Designing an antibody Fv against a BrnT family toxin

A tryptophan on a strand of this bacterial BrnT family toxin offers a broad aromatic surface amid many acidic side chains. Our binder, an antibody Fv, starts out resting against it. All the structures and outcomes here come from computation, and none from experiment.

Target sequence: MELVFEWDPEKERENIEKHGVDFEAAERIFFDYCRMERYDDDSSEDEDRWQTMGEFDDVLFVVFTERGNAIRIISARIAEPFERRIYYGNSETHGWQRVNP

Starting binder: VH: QVQLVQSGGGVVQPRRSLRLSCAASGFTFSGYAMHWVRQAPGKGLEWVAVILAATLTPYYADSVKGRFTVSRDNSKNTLYLQMNSLRAEDTSVYYCARKRSSDDPSGKGVDALDTWGQGTLVTVSS VL: QPVLTQPPSASGSPGQRVTISCSGSSSNIGSYGVNWYQQLPGTAPKLLIYSNNKRPSGVPDRFSGSKSGTSASLAISGLQSEDEAVYYCAARDKSSPPPTVFGGGTKLTVL

Numbering runs sequentially along each chain. Binder residues carry VH or VL, and unprefixed residues belong to the target. The tryptophan is W50, flanked by E37, Y39 and E66. CDR-H2 covers this patch, while VL and CDR-H3 face the acidic loop from D41 to D48. Each round edits the parent sequence, the best design so far, and is judged against it.

Round 1 makes VL Y32S and VL P97T. The tyrosine hydrogen-bonds to the D41 backbone and lies against S44 and E45; the proline has no lasting contact. According to the prediction, the variant binds about as well as the parent sequence, which stays. Neither new residue holds the target, but contacts appear elsewhere, including VH Y59 with R38, and may compensate.

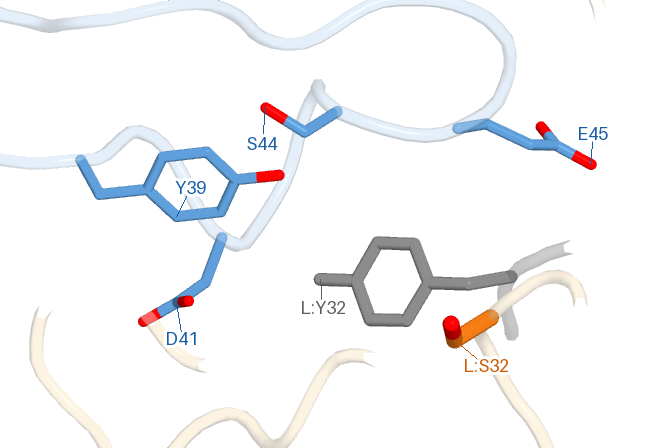
VL Y32S near target D41, S44 and E45, with the old side chain gray, the new one orange and target residues blue. The close-ups each come from a single predicted structure, whose polar contacts are dashed; the description keeps to bonds found in a majority of the models.

Round 2 changes the same tyrosine and proline through VL Y32K and VL P97G. Put simply, the pair is predicted to make the binder stick more tightly, and both edits are carried forward. The lysine keeps the backbone hydrogen bond and packs against D41, while the glycine makes no steady contact. Positive charge plausibly suits this acidic loop, though the glycine may also help by loosening CDR-L3.

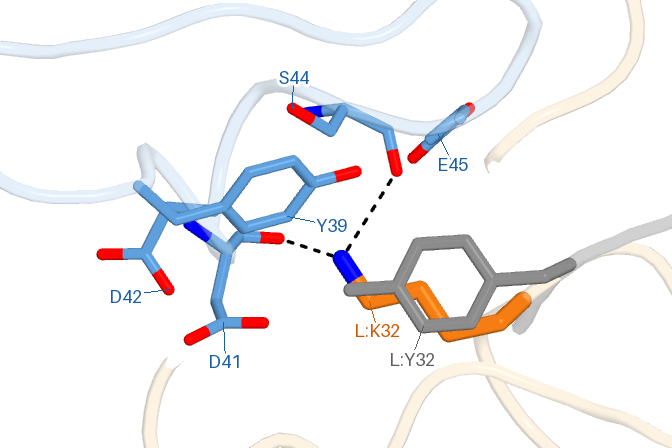
VL Y32K near target D41, D42, S44 and E45.

Round 3 pairs VH A54V with VH S101D. The alanine hydrogen-bonds to E66 through its backbone and touches N69, A70 and I71; the serine has no steady partner. The predicted consequence is weakened binding. Valine keeps most of those contacts and aspartate bonds to the G68 backbone, but VH S102 loses its bond to E66. Added negative charge may be unwelcome, although neither edit is isolated.

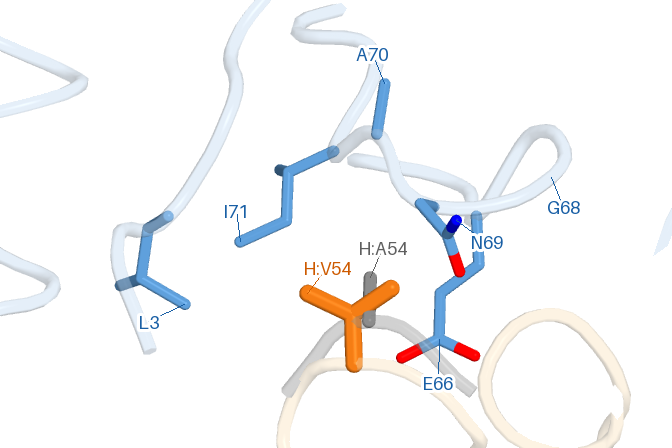
VH A54V near target E66, N69, A70 and I71.

Round 4 combines VH T55M, L56I, D103E and V110T. The threonine sits against F30, F64 and I71, its backbone bonded to E66. The leucine touches M1, the aspartate R67 and G68, and the valine E45 to E47. What these edits do to predicted binding is weaken it greatly. No reliable complex emerges, so crowding by methionine is only a guess.

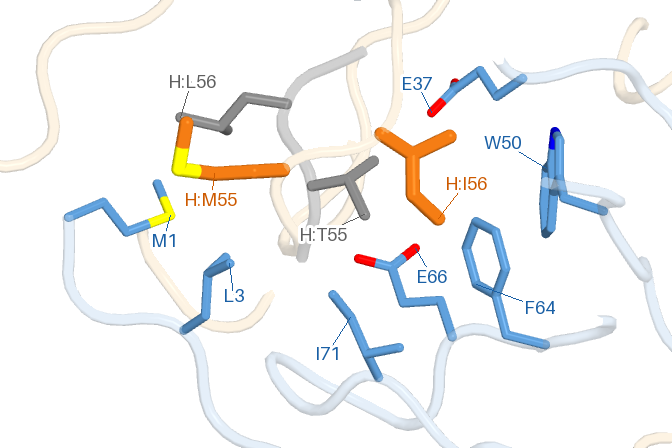
VH T55M and L56I near target M1, F64, E66 and I71.

Round 5 brings VH L56M, Y59W and K99H with VL P98I. The leucine touches M1, the tyrosine bonds to E37 and rests on R38, W50 and Q97, the lysine pairs with D48, and the proline has no steady contact. Predicted affinity worsens sharply. The binder cannot be placed with confidence; removing both the tyrosine hydroxyl and the lysine charge may be responsible.

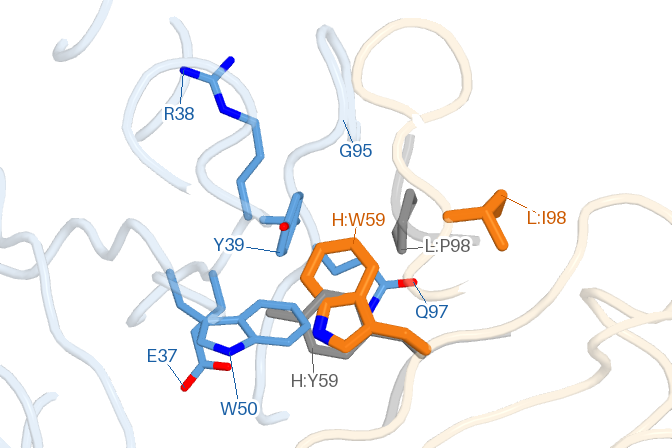
VH Y59W and VL P98I near target E37, Y39 and W50.

Round 6 makes VH S30R and A33P, at residues that only graze N69 and E66 respectively. As for this pair, the binder is predicted to end up binding worse. Both replacements remain marginal, and VH S102 again loses its E66 bond. Proline might distort CDR-H1, but the contacts give no clear explanation.

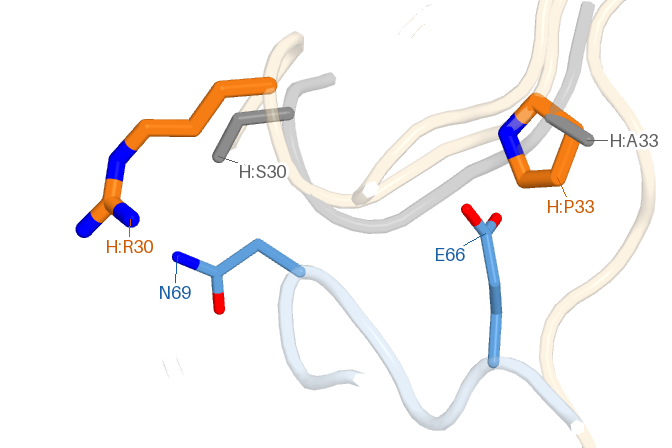
VH S30R and A33P near target E66 and N69.

Round 7 combines VH L52F, Y59M and S102Q with VL G97S. The leucine lies against W50 and E66, the tyrosine bonds to E37, the serine bonds to the E66 backbone, and the glycine has no steady partner. According to the prediction, the variant binds far worse than the parent sequence. Phenylalanine trades E66 for D48, methionine moves to Y39, and glutamine bonds to R67. CDR-H2 also leaves I71, suggesting a displaced loop.

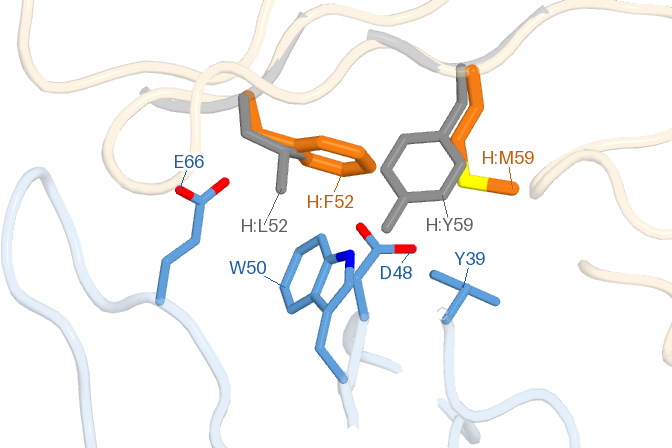
VH Y59M and L52F near target Y39, D48, W50 and E66, with the old binder laid onto the new pose.

Round 8 makes VH Y59W, G109R and V110H with VL K94N. The tyrosine bonds to E37, the glycine skims D46 and D48, the valine lies along E45 to E47, and the lysine touches D41. Put simply, the binder is expected to stick much less tightly. Tryptophan keeps the packing but loses the E37 bond, histidine hardly reaches D46, and arginine finds E66 and R67. Aromatic bulk alone may not replace the tyrosine.

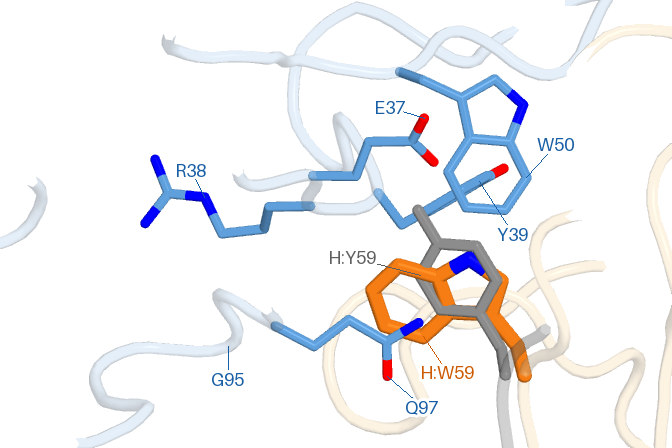
VH Y59W near target E37, R38, W50 and Q97.

Round 9 combines VH L52V, T55S, Y59F and G109D. The first three old residues cover W50, F64 and E37, and the glycine lies near D46 and D48. The predicted consequence is greatly weakened binding. No dependable pose results. Trimming these side chains while putting an acid beside acids could plausibly undo the interface.

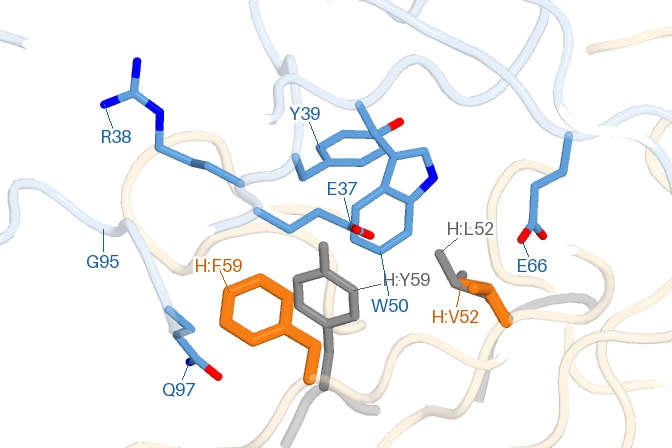
VH Y59F and L52V near target E37, W50 and E66.

Round 10 makes VH G31T and L52N with VL K54H and R92F. The glycine brushes G68 and N69, the leucine covers W50 and E66, the lysine has no steady partner, and the arginine touches Y39 and pairs with D41. What the set does to computed binding is weaken it severely. Threonine meets G68, and asparagine and phenylalanine keep their predecessors' packing. Likely costs are the lost salt bridge and a polar amide against W50.

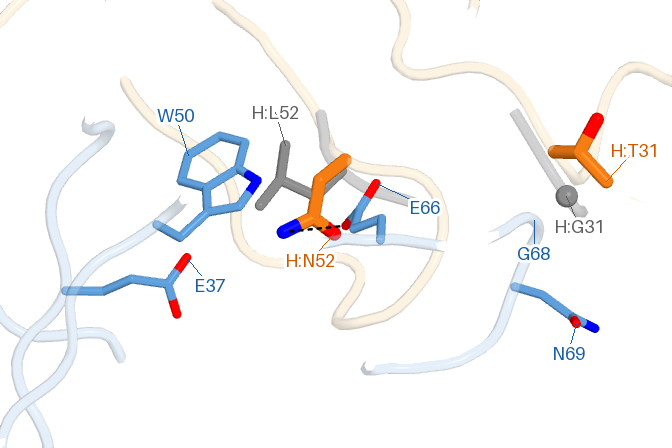
VH L52N and G31T near target W50, E66, G68 and N69.

Round 11 joins VH A54V and V110G with VL G33S and S95G. The alanine sits by E66 and I71, the valine lies along E45 to E47, the glycine barely reaches E45, and the serine has no steady contact. Predicted affinity improves, and all four edits enter the parent sequence. VL S33 hydrogen-bonds to E45 and D46, while the backbones of VH G110 and VL G95 bond to D46 and D41. Small residues probably let the acidic loop approach closely. VH A54V also appeared in round 3, so its own effect remains unclear.

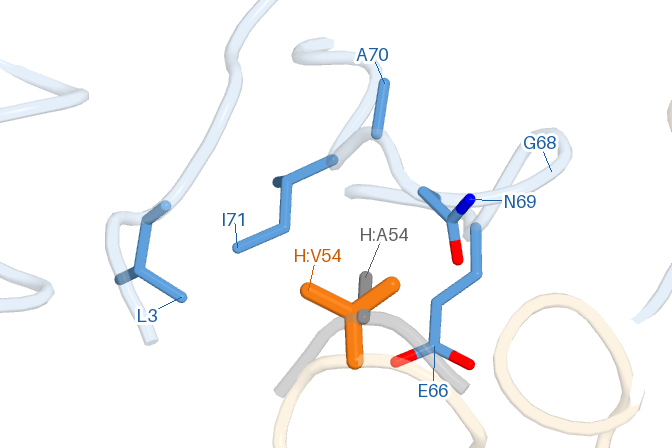
VH A54V near target E66, N69, A70 and I71.

Round 12 pairs VH Y59R with VL S51V. The tyrosine bonds to E37 and covers R38 and W50; the serine bonds to D46. As for these edits, the binder ends up binding far worse in the model. Arginine still touches W50 but bonds to the backbones of target E37 and G95, and valine scarcely meets D46. Both lost hydroxyls probably matter.

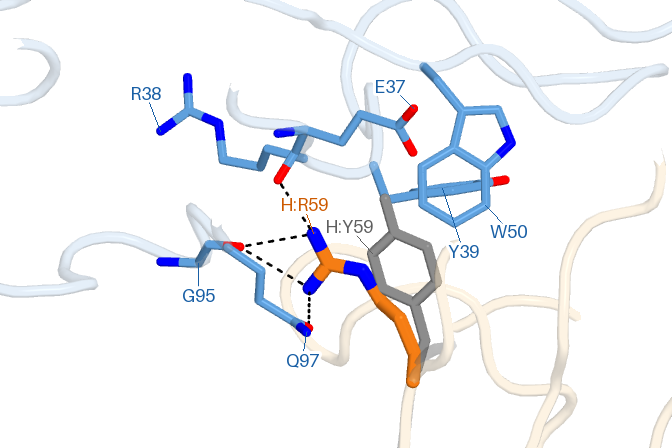
VH Y59R near target E37, R38, W50 and G95.

Round 13 makes VH L52F and VL S33H. The leucine touches W50 and E66, and the serine bonds to E45 and D46. According to the prediction, the variant binds much worse than the parent sequence. Phenylalanine again shifts toward D48, histidine keeps only D46, and VH T55 and T57 lose contacts with E37. Both rings may be too large.

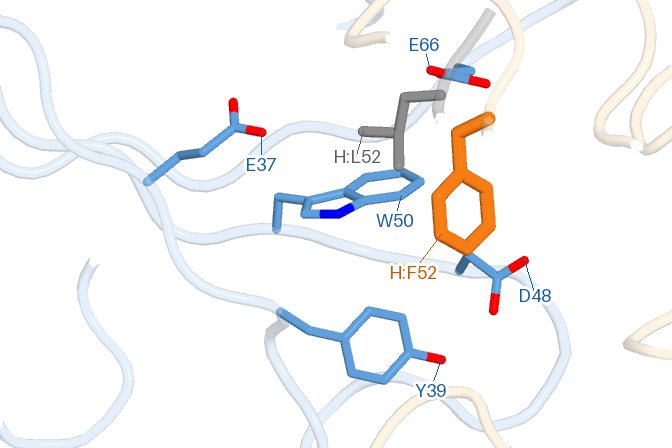
VH L52F near target E37, D48, W50 and E66.

Round 14 makes VL S33N, R92W, K94E and G95R. The serine holds E45 and D46, the arginine Y39 and D48, the lysine D41 and D42, and the glycine D41. Put simply, the binder is predicted to stick far less tightly. No trustworthy pose is found. Removing salt-bridging residues and adding glutamate beside the acidic loop is a plausible cause.

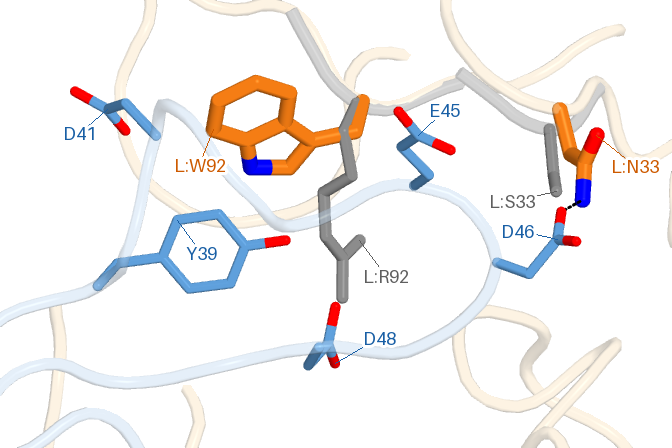
VL S33N and R92W near target Y39, E45, D46 and D48.

Round 15 combines VH L52N, T55V and S102T with VL S33F. The leucine covers W50, the threonine bonds to E37 and touches F64, the VH serine grazes E66 to G68, and the VL serine bonds to E45 and D46. The predicted consequence is much weaker binding. Asparagine stays on W50, but valine loses the E37 bond and phenylalanine merely leans on D46. Missing hydroxyls are again a likely cost.

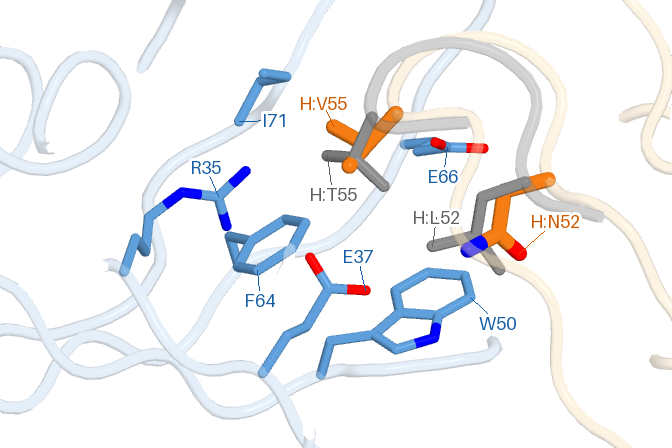
VH T55V and L52N near target E37, W50, F64 and E66.

Round 16 pairs VH V54E with VL R92N. The valine touches E66, N69 and I71; the arginine bonds to Y39 and pairs with D48. What they do to predicted binding is weaken it. The same partners remain, but glutamate now sits beside E66 and the D48 salt bridge becomes a plain hydrogen bond. Both changes probably worsen the charge match.

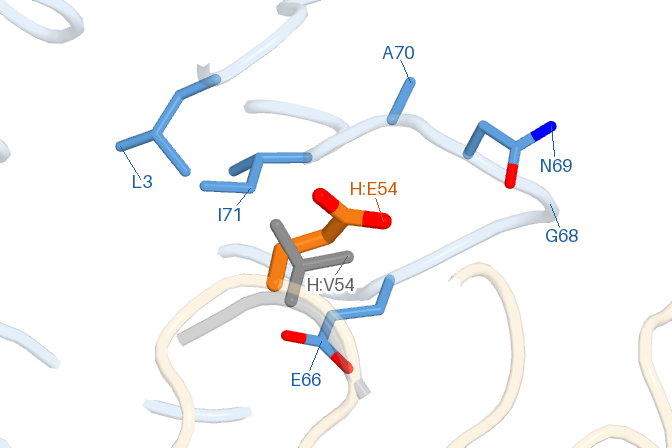
VH V54E near target E66, N69 and I71.

Round 17 makes VH T28S and D111N. The threonine skims N69, and the aspartate sits near the like-charged D48. Predicted affinity improves, and both edits are kept. Serine remains marginal, while asparagine hydrogen-bonds to the D46 backbone as VH G110 lets go. Relief of repulsion is the likeliest reason, though the edits are not tested separately.

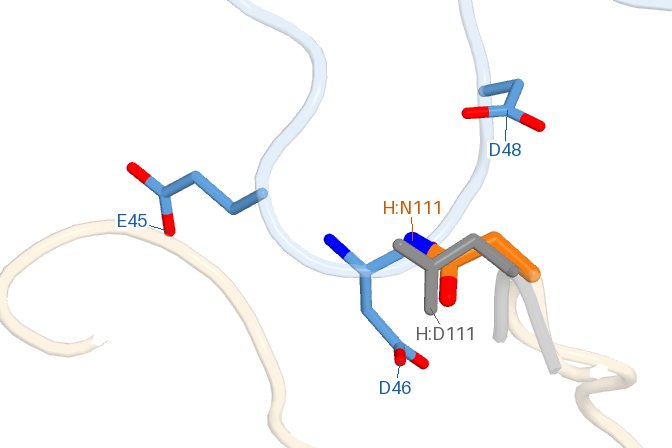
VH D111N near target E45, D46 and D48.

The best design is this one, with a confidently modelled interface and far better predicted binding than the start. It carries VH T28S, A54V, V110G and D111N with VL Y32K, G33S, S95G and P97G.

Final binder: VH: QVQLVQSGGGVVQPRRSLRLSCAASGFSFSGYAMHWVRQAPGKGLEWVAVILAVTLTPYYADSVKGRFTVSRDNSKNTLYLQMNSLRAEDTSVYYCARKRSSDDPSGKGGNALDTWGQGTLVTVSS VL: QPVLTQPPSASGSPGQRVTISCSGSSSNIGSKSVNWYQQLPGTAPKLLIYSNNKRPSGVPDRFSGSKSGTSASLAISGLQSEDEAVYYCAARDKGSGPPTVFGGGTKLTVL

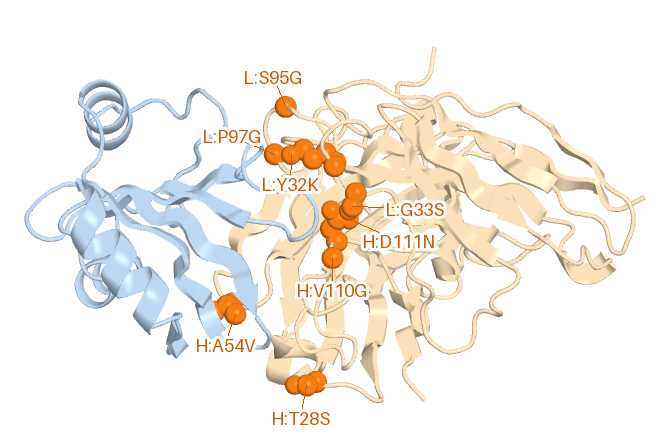
The final complex, with the target pale blue, the binder pale orange and side chains that differ from the start as orange spheres.

Since edits always come in groups, preferences at single positions are inferences. Over W50, E66 and E37, the predictions favor leucine at VH 52, a small nonpolar residue at VH 54, threonine at VH 55 and tyrosine at VH 59, combining compact packing with hydroxyls for E37.

Along the acidic loop, they favor positive side chains at VL 32, 92 and 94, serines at VL 33 and 51, glycines at VH 110 and VL 95, and a neutral amide at VH 111. They disfavor added acids, bulky rings at VH 52 or VL 33, and the loss of hydroxyls that reach E37 and D46.